Q: The target is cingulin from Streptococcus, with this sequence: MKADKSEKERQALYEKILKVDQKEDEFMTMKRQYEISLANFATDFQYLTTRMEHLLYEHPQSSAALSRDLSETQYLNRQVKNYVDVQMDELGKLSRQTRKTMEEEREKLTKERNSLPWE

The starting minibinder is: MLALLLKNNRGIARIFGALAKLMRRVQKDLDDEDLSPSQKKKKRKQLKEVEEYVEIYESKSDDDDDDDD

Folding the sequences together gives this model.
């Protein structure tokens, strides 16, 4: 017997399970894009601050204003490191929570599908 | 996840803005000293590059500073 109610319901739940997997893949793709964005930011910022430090060192006249400018550059570099670390930590927490939720949904749908009657 | 990306873009724009402000001060502090026209042009190009980063990330995020008031 090829056409029964359980067959159509079983197929519909299978499709829902595939959609959960697809959403998880989409999330992991966006997570990677976010991580790459942070890495590129950190690299670009360090490149630009290194170039600025070279400009400061090329000027032989040292003054209180130039000393402050160098100190502020170093402070900004610390802020960038801290910012990236915080963002990566928050992303990790979101990723673990998202994957747990999707695992639970997948398991729920699988149990529902496996419980369908043969009638 | 979009909200997290938008928050990140705003944070990045703010940090590049602070760098651009600092670079403008550095150029003024070094202005009229021992710099050749070629060195001054190089410094202006570097500042323009940082300002471009600010614009890129600001266009990707909303500016909510006035909304907090």
């Amino acid at each position: 017997m090829k056409a029964d109610k359980s067959e159509k319901e079983r197929q519909a739940l299978y499709e829902k399970i595939l959609k959960v997997d697809q959403k998880e893949d989409e999330f992991m793709t966006m997570k990677r894009q976010y991580e790459i964005s942070l890495a590129n930011f950190a690299t670009d910022f360090q490149y630009l601050t290194t170039r600025m430090e070279h400009l400061l060192y090329e000027h032989p006249q040292s003054s209180a204003a130039l000393s402050r400018d160098l100190s502020e550059t170093q402070y900004l570099n610390r802020q960038v490191k801290n910012y990236v670390d915080v963002q990566m930590d928050e992303l990790g927490k979101l990723s673990r929570q998202t994957r747990k939720t999707m695992e639970e949904e997948r398991e729920k749908l699988t149990k529902e599908r496996n419980s369908l009657p043969w009638e | 996840m979009l909200a997290l990306l938008l928050k990140n873009n705003r944070g990045i724009a703010r940090i590049f803005g602070a760098l651009a402000k600092l670079m403008r001060r550095v150029q003024k502090d070094l202005d009229d000293e021992d710099l050749s026209p070629s060195q001054k042009k190089k410094k202006r190009k570097q500042l323009k590059e940082v300002e471009e980063y600010v614009e890129i990330y600001e266009s990707k995020s909303d500016d909510d500073d006035d909304d907090d008031d």

A: All structures and binding effects here are model predictions, and experiments might show something different.

Q: The first step mutates the binder with L2A+L4E+V26T. L2 grazes the target's M30, L4 rests on its Y34, and V26 on its D69. What happens?

A: The design ranks worse, and the model cannot place it reliably on the target. Each mutation reduces hydrophobic surface, which may matter, but none can be singled out.

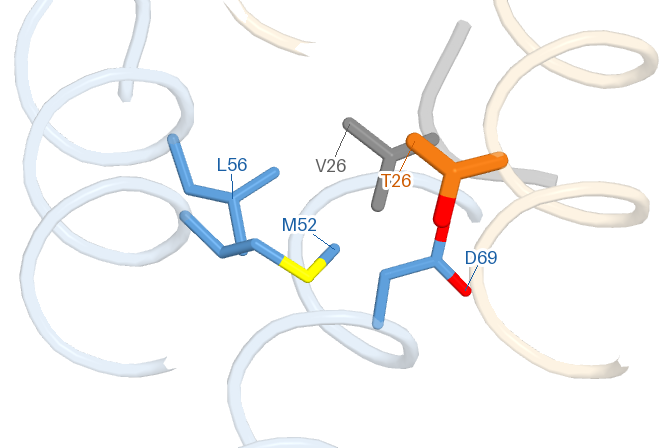
V26T near the target's M52, L56 and D69, with the old side chain gray, the new one orange and target residues blue. Here and below, any dashes link polar atoms that lie close in one sampled model; the description keeps to bonds found in a majority of the models.

Q: What about F16Y+D29G+E33L? F16 lies against the target's F41, F45 and L48, D29 sits near the like-charged D69, and E33 just reaches Q61.

A: The set is predicted to be neutral and is not kept. Y16 holds the same partners, G29 brushes Q61, and L33 meets H59 and Q61, while the binder's L19 loses T49. The aromatic patch seems to tolerate tyrosine.

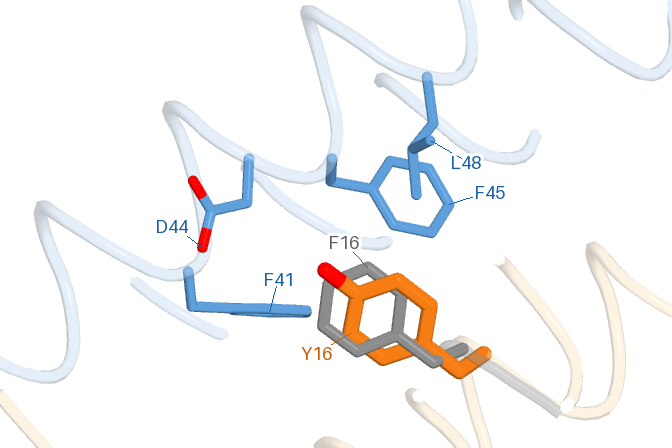
F16Y beside the target's F41, D44, F45 and L48.

Q: L30, in a binder loop, touches the target's L66. How does L30F do?

A: It ranks worse, with no dependable bound structure. A rigid aromatic ring may fit poorly where the smaller leucine sits.

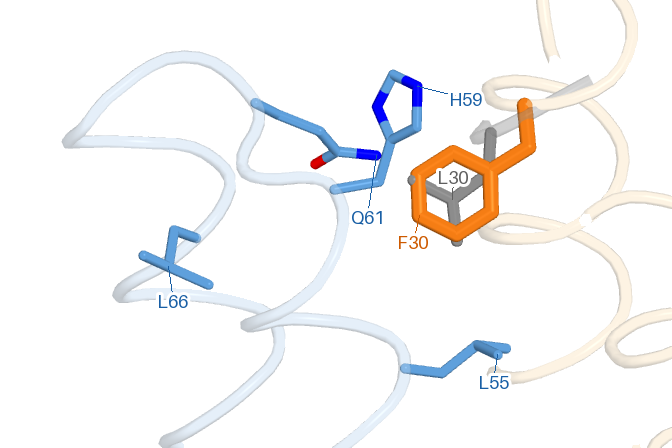
L30F among the target's L55, H59, Q61 and L66.

Q: And M1V+E33Y+V50F? M1 contacts the target's M30, K31 and L91, E33 skims Q61, and V50, in the binder's second helix, touches L48.

A: Together they are computed to be unfavorable, and the binder's placement becomes uncertain. Either added ring could crowd the interface, or valine could be too short, but this step cannot tell which.

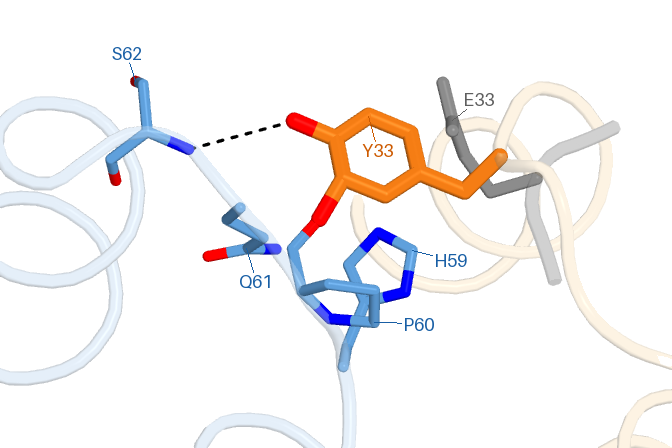
E33Y near the target's H59, P60, Q61 and S62.

Q: V26, in the first helix, lies against the target's acidic D69. What does V26R do?

A: The prediction is deleterious, and no clear binding arrangement emerges. Arginine could in principle pair with D69, but the target's M52 and L56 are also nearby, so a long, charged side chain may not suit the spot.

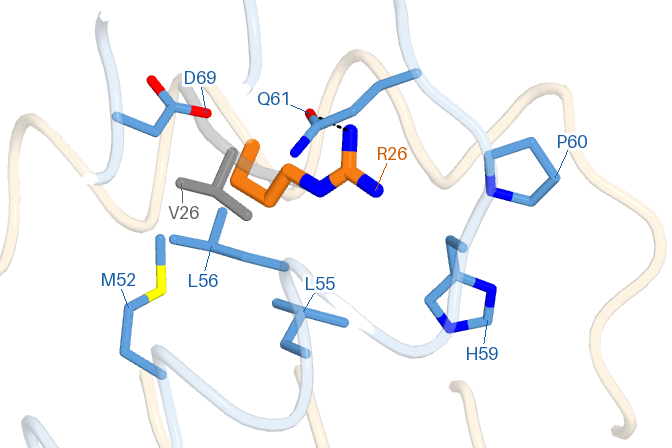
V26R with the target's M52, L55, L56, H59 and D69.

Q: The binder's M23 rests on the target's M52. How does M23A compare?

A: It ranks worse, and the model is unsure how the chains meet. Alanine probably cannot supply the hydrophobic contact that methionine makes.

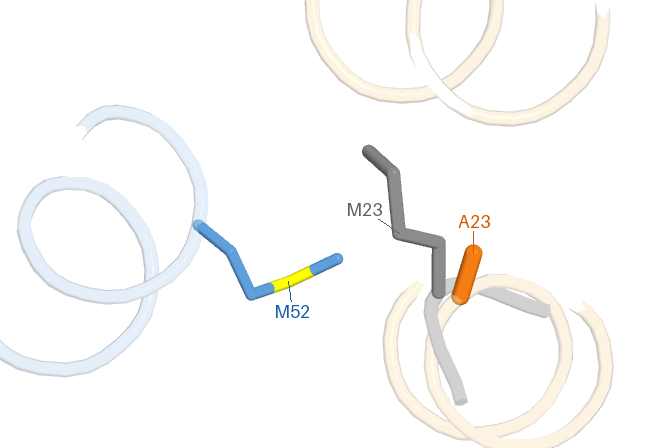
M23A opposite the target's M52.

Q: What of M1I alone, where the binder's methionine touches the target's M30, K31 and L91?

A: The ranking hardly moves, so M1 stays. I1 keeps M30 and K31 and trades L91 for F27, with contacts both gained and lost elsewhere. One sizeable hydrophobic residue apparently substitutes for another.

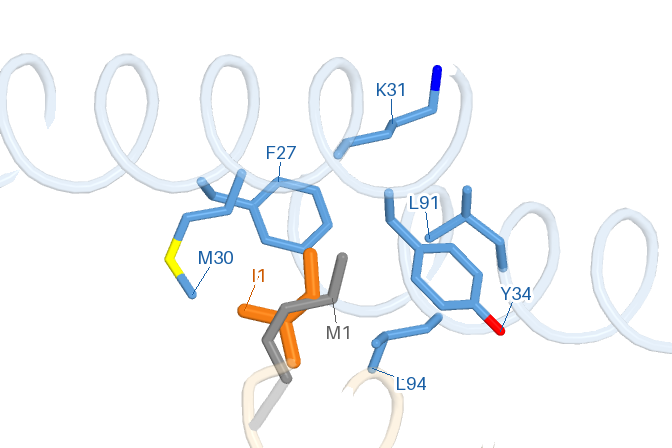
M1I among the target's F27, M30, K31, Y34 and L91.

Q: The binder's loop residue E33 has only a glancing contact with the target's Q61. What follows from E33P?

A: The design ranks far worse and has no trustworthy placement. So faint a contact does not explain that. Proline restricts the backbone and might distort the link between the binder's helices.

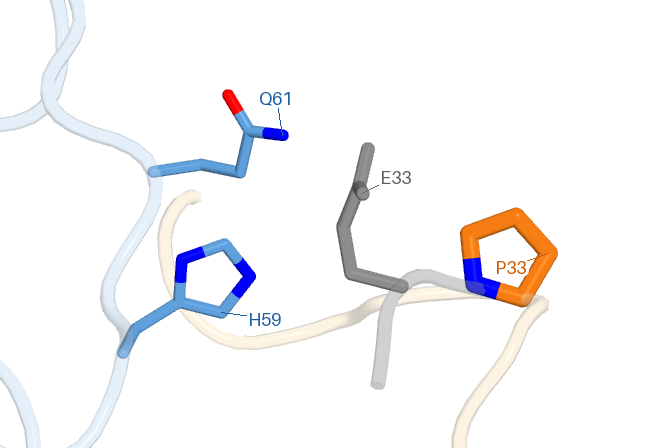
E33P, overlaid on the earlier design's pose, near the target's H59 and Q61.

Q: L22 sits among the target's M52, D69, E72 and T73. How does L22K fare?

A: It is computed to be unfavorable, and the complex is no longer modelled convincingly. Despite the acidic neighbors, leucine's packing seems more useful here than a positive charge.

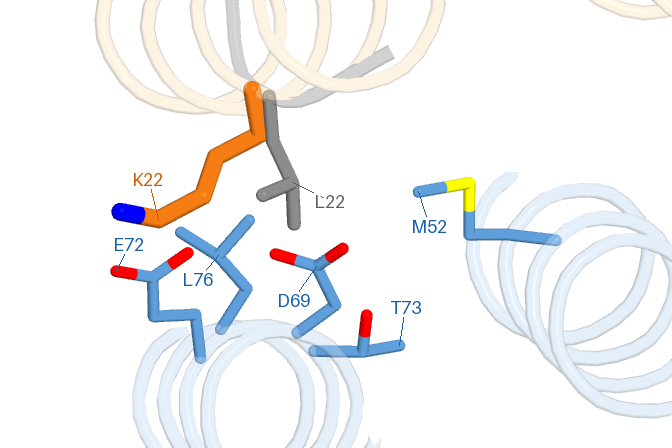
L22K among the target's M52, D69, E72, T73 and L76.

Q: Take I12L+R25K+K43I. I12 touches the target's F41, R25 forms a salt bridge with E72 but lies against the like-charged R68, and K43 rests on L55.

A: This ranks about level with the start, which remains the best design so far. L12 keeps F41, K25 keeps the salt bridge and leaves R68, and I43 touches L55 and H59. The main interactions survive, which may explain the tie.

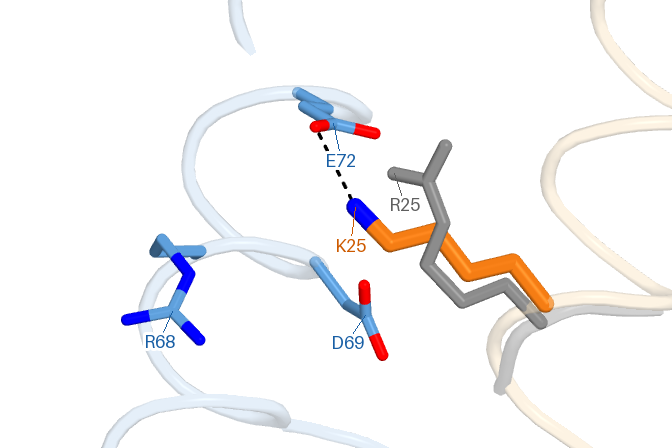
R25K near the target's R68, D69 and E72.

Q: What about L2H, given that the binder's L2 only brushes the target's M30?

A: A deleterious effect is predicted, with the binder's position left in doubt. Leucine may contribute hydrophobicity or helix stability that its light contact does not reveal.

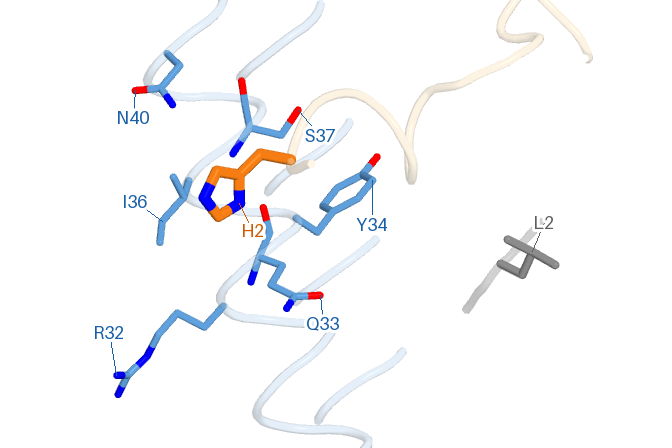
L2H, overlaid on the earlier design's pose, near the target's Q33, Y34 and S37.

Q: N8, in the first helix, touches the target's Y34 and hydrogen bonds to Y83 through both side chain and backbone. What does N8L do?

A: It ranks far better and becomes the best design so far. L8 gives up the hydrogen bonds and nestles against both tyrosines. Further along, the binder's I15 gains V80 and V26 gains M52, though a few other contacts lapse. Leucine probably suits these aromatic surroundings better than an amide that must shed water, and it also favors a helix.

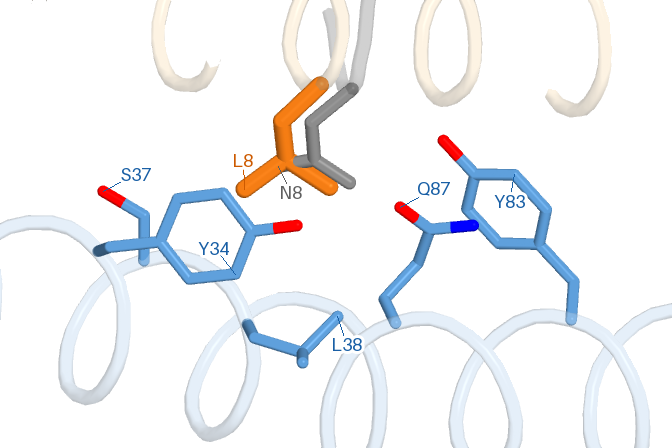
N8L among the target's Y34, S37, L38, Y83 and Q87.

Q: With L8 in place, V26 contacts the target's M52, L56 and D69. And V26W?

A: It ranks far worse, and the model finds no convincing way to seat it. Tryptophan is hydrophobic but very bulky. Taken with arginine, it suggests that this site has little spare room.

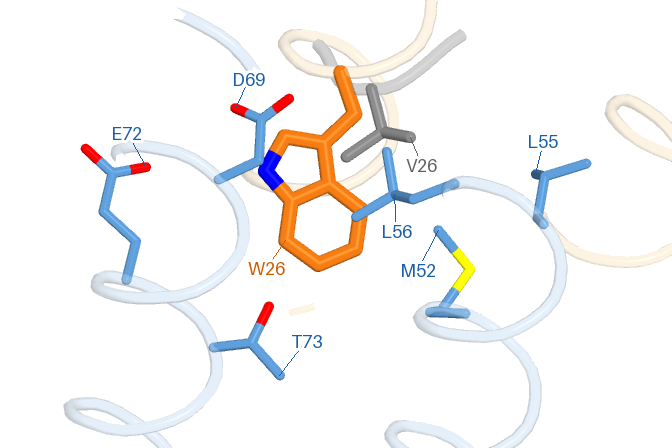
V26W amid the target's M52, L55, L56, D69 and E72.

Q: The binder's G11 scarcely reaches the target's Y83. How does G11T turn out?

A: The mutation is computed to be unfavorable. T11 does contact Y83, but the binder's I15 loses that tyrosine, L19 loses L76 and L47 loses M52. The branched side chain may prop the helix away from the target.

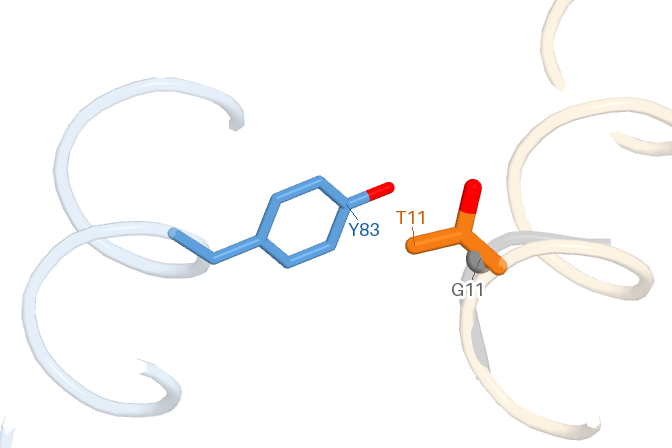
G11T beside the target's Y83.

Q: Consider L4K+F16Y+K42E. L4 touches the target's Y34 and L94, F16 touches F41, F45 and L48, and K42 lies just within reach of E58.

A: The combination is predicted to be beneficial, and all three are carried forward. K4 keeps both partners, Y16 keeps the phenylalanines but loses L48, and E42 forms a salt bridge with the target's R51. That charge pairing is a plausible cause, though no variant isolates it.

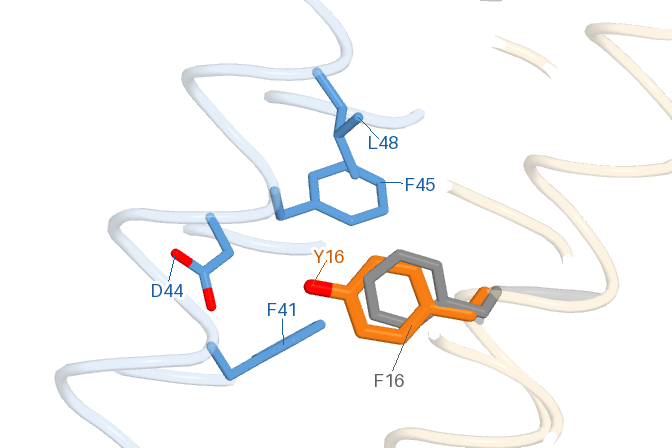
F16Y with the target's F41, D44, F45 and L48.

Q: The binder's L2 now rests against the target's M30. What about L2Q?

A: It ranks worse than the best design so far. Q2 still touches M30, so the contacts alone do not explain it. As with histidine, a polar side chain may be a poor stand-in for leucine.

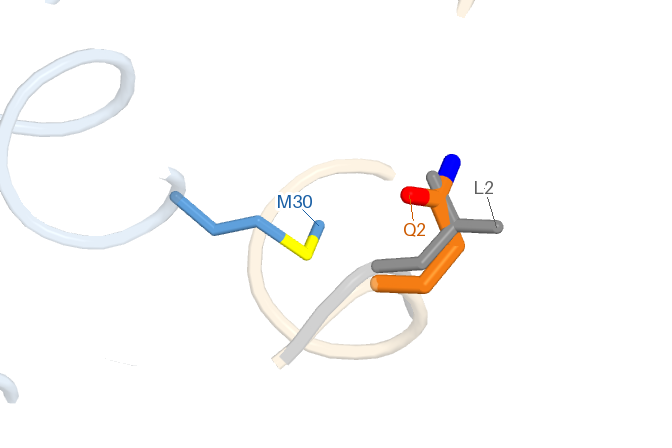
L2Q next to the target's M30.

Q: How about I12T+E42K+Q46N? I12 touches the target's F41, E42 pairs with R51, and Q46 lies against R51 and hydrogen bonds to its backbone.

A: The result is computed to be strongly unfavorable. T12 still meets F41 and N46 hydrogen bonds to R51, but K42 has no stable partner, and the binder's L30 loses L55. The broken salt bridge and a more polar residue against F41 could both contribute.

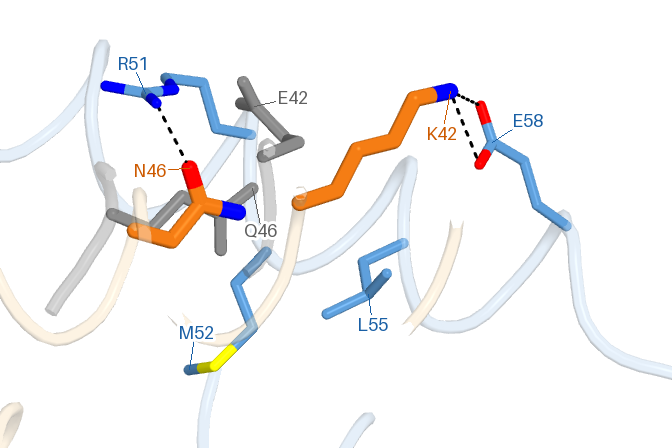
Q46N+E42K near the target's R51, M52, L55 and E58.

Q: And Q46L alone, replacing the glutamine that touches the target's R51 and hydrogen bonds to its backbone?

A: This ranks better and is kept. L46 lies against L48, R51 and M52, and contact with L55 passes from the binder's K43 to E42. As at position 8, broader hydrophobic packing seems to outweigh lost hydrogen bonding.

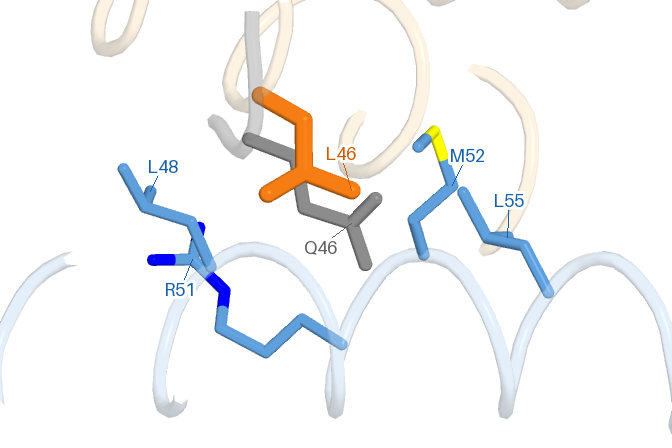
Q46L among the target's L48, R51, M52 and L55.

Q: The binder's Y53 touches the target's D44 and L48 and hydrogen bonds to D44. What does Y53L do?

A: It is predicted to be neutral, so Y53 stays. L53 loses D44 and only grazes L48, and the binder's L19 loses T49. The tyrosine's contacts therefore appear dispensable.

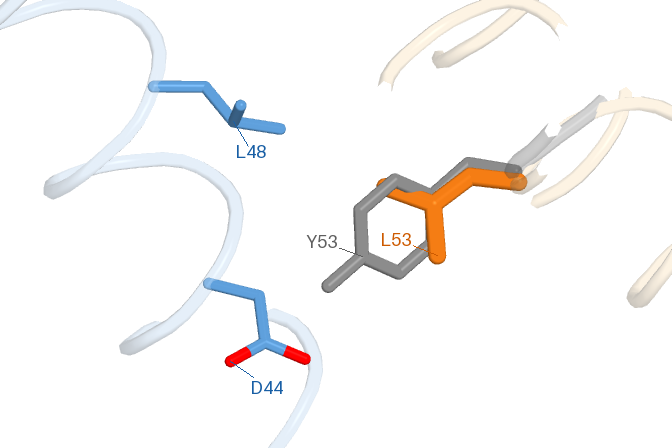
Y53L near the target's D44 and L48.

Q: Which design is best overall?

A: The one carrying L4K+N8L+F16Y+K42E+Q46L, which ranks far better than the start and has a confidently predicted interface: MLAKLLKLNRGIARIYGALAKLMRRVQKDLDDEDLSPSQKKEKRKLLKEVEEYVEIYESKSDDDDDDDD

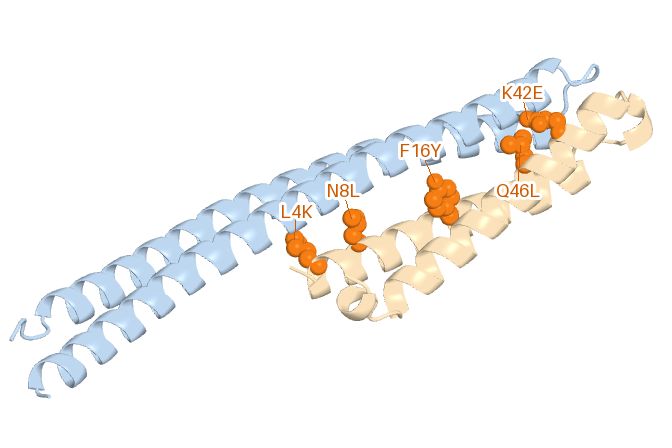
The final complex, with the target pale blue, the binder pale orange and side chains that differ from the start as orange spheres.

Q: What does this target want from a binder?

A: The predictions favor a long hydrophobic face on the first helix. Leucine at binder position 8 meets the target's Y34, L38 and Y83. I12, I15, an aromatic residue at 16, and L19 cover the patch around the target's F41 and F45, while L22, M23 and a compact V26 gather at its M52.

On the second helix, they favor leucine at 46 against the target's L48 and M52. Charges appear to fit alongside this face, with the binder's E42 and E49 pairing with R51, and R25 with D69 and E72, though none is tested alone.

They disfavor polar residues at binder position 2, threonine at 11, lysine at 22, alanine at 23, large side chains at 26, phenylalanine at 30 and proline at 33. Swapping a hydrogen-bonding residue for leucine is predicted to help at 8 and 46, where packing broadens, and to make no real difference at 53, where it does not.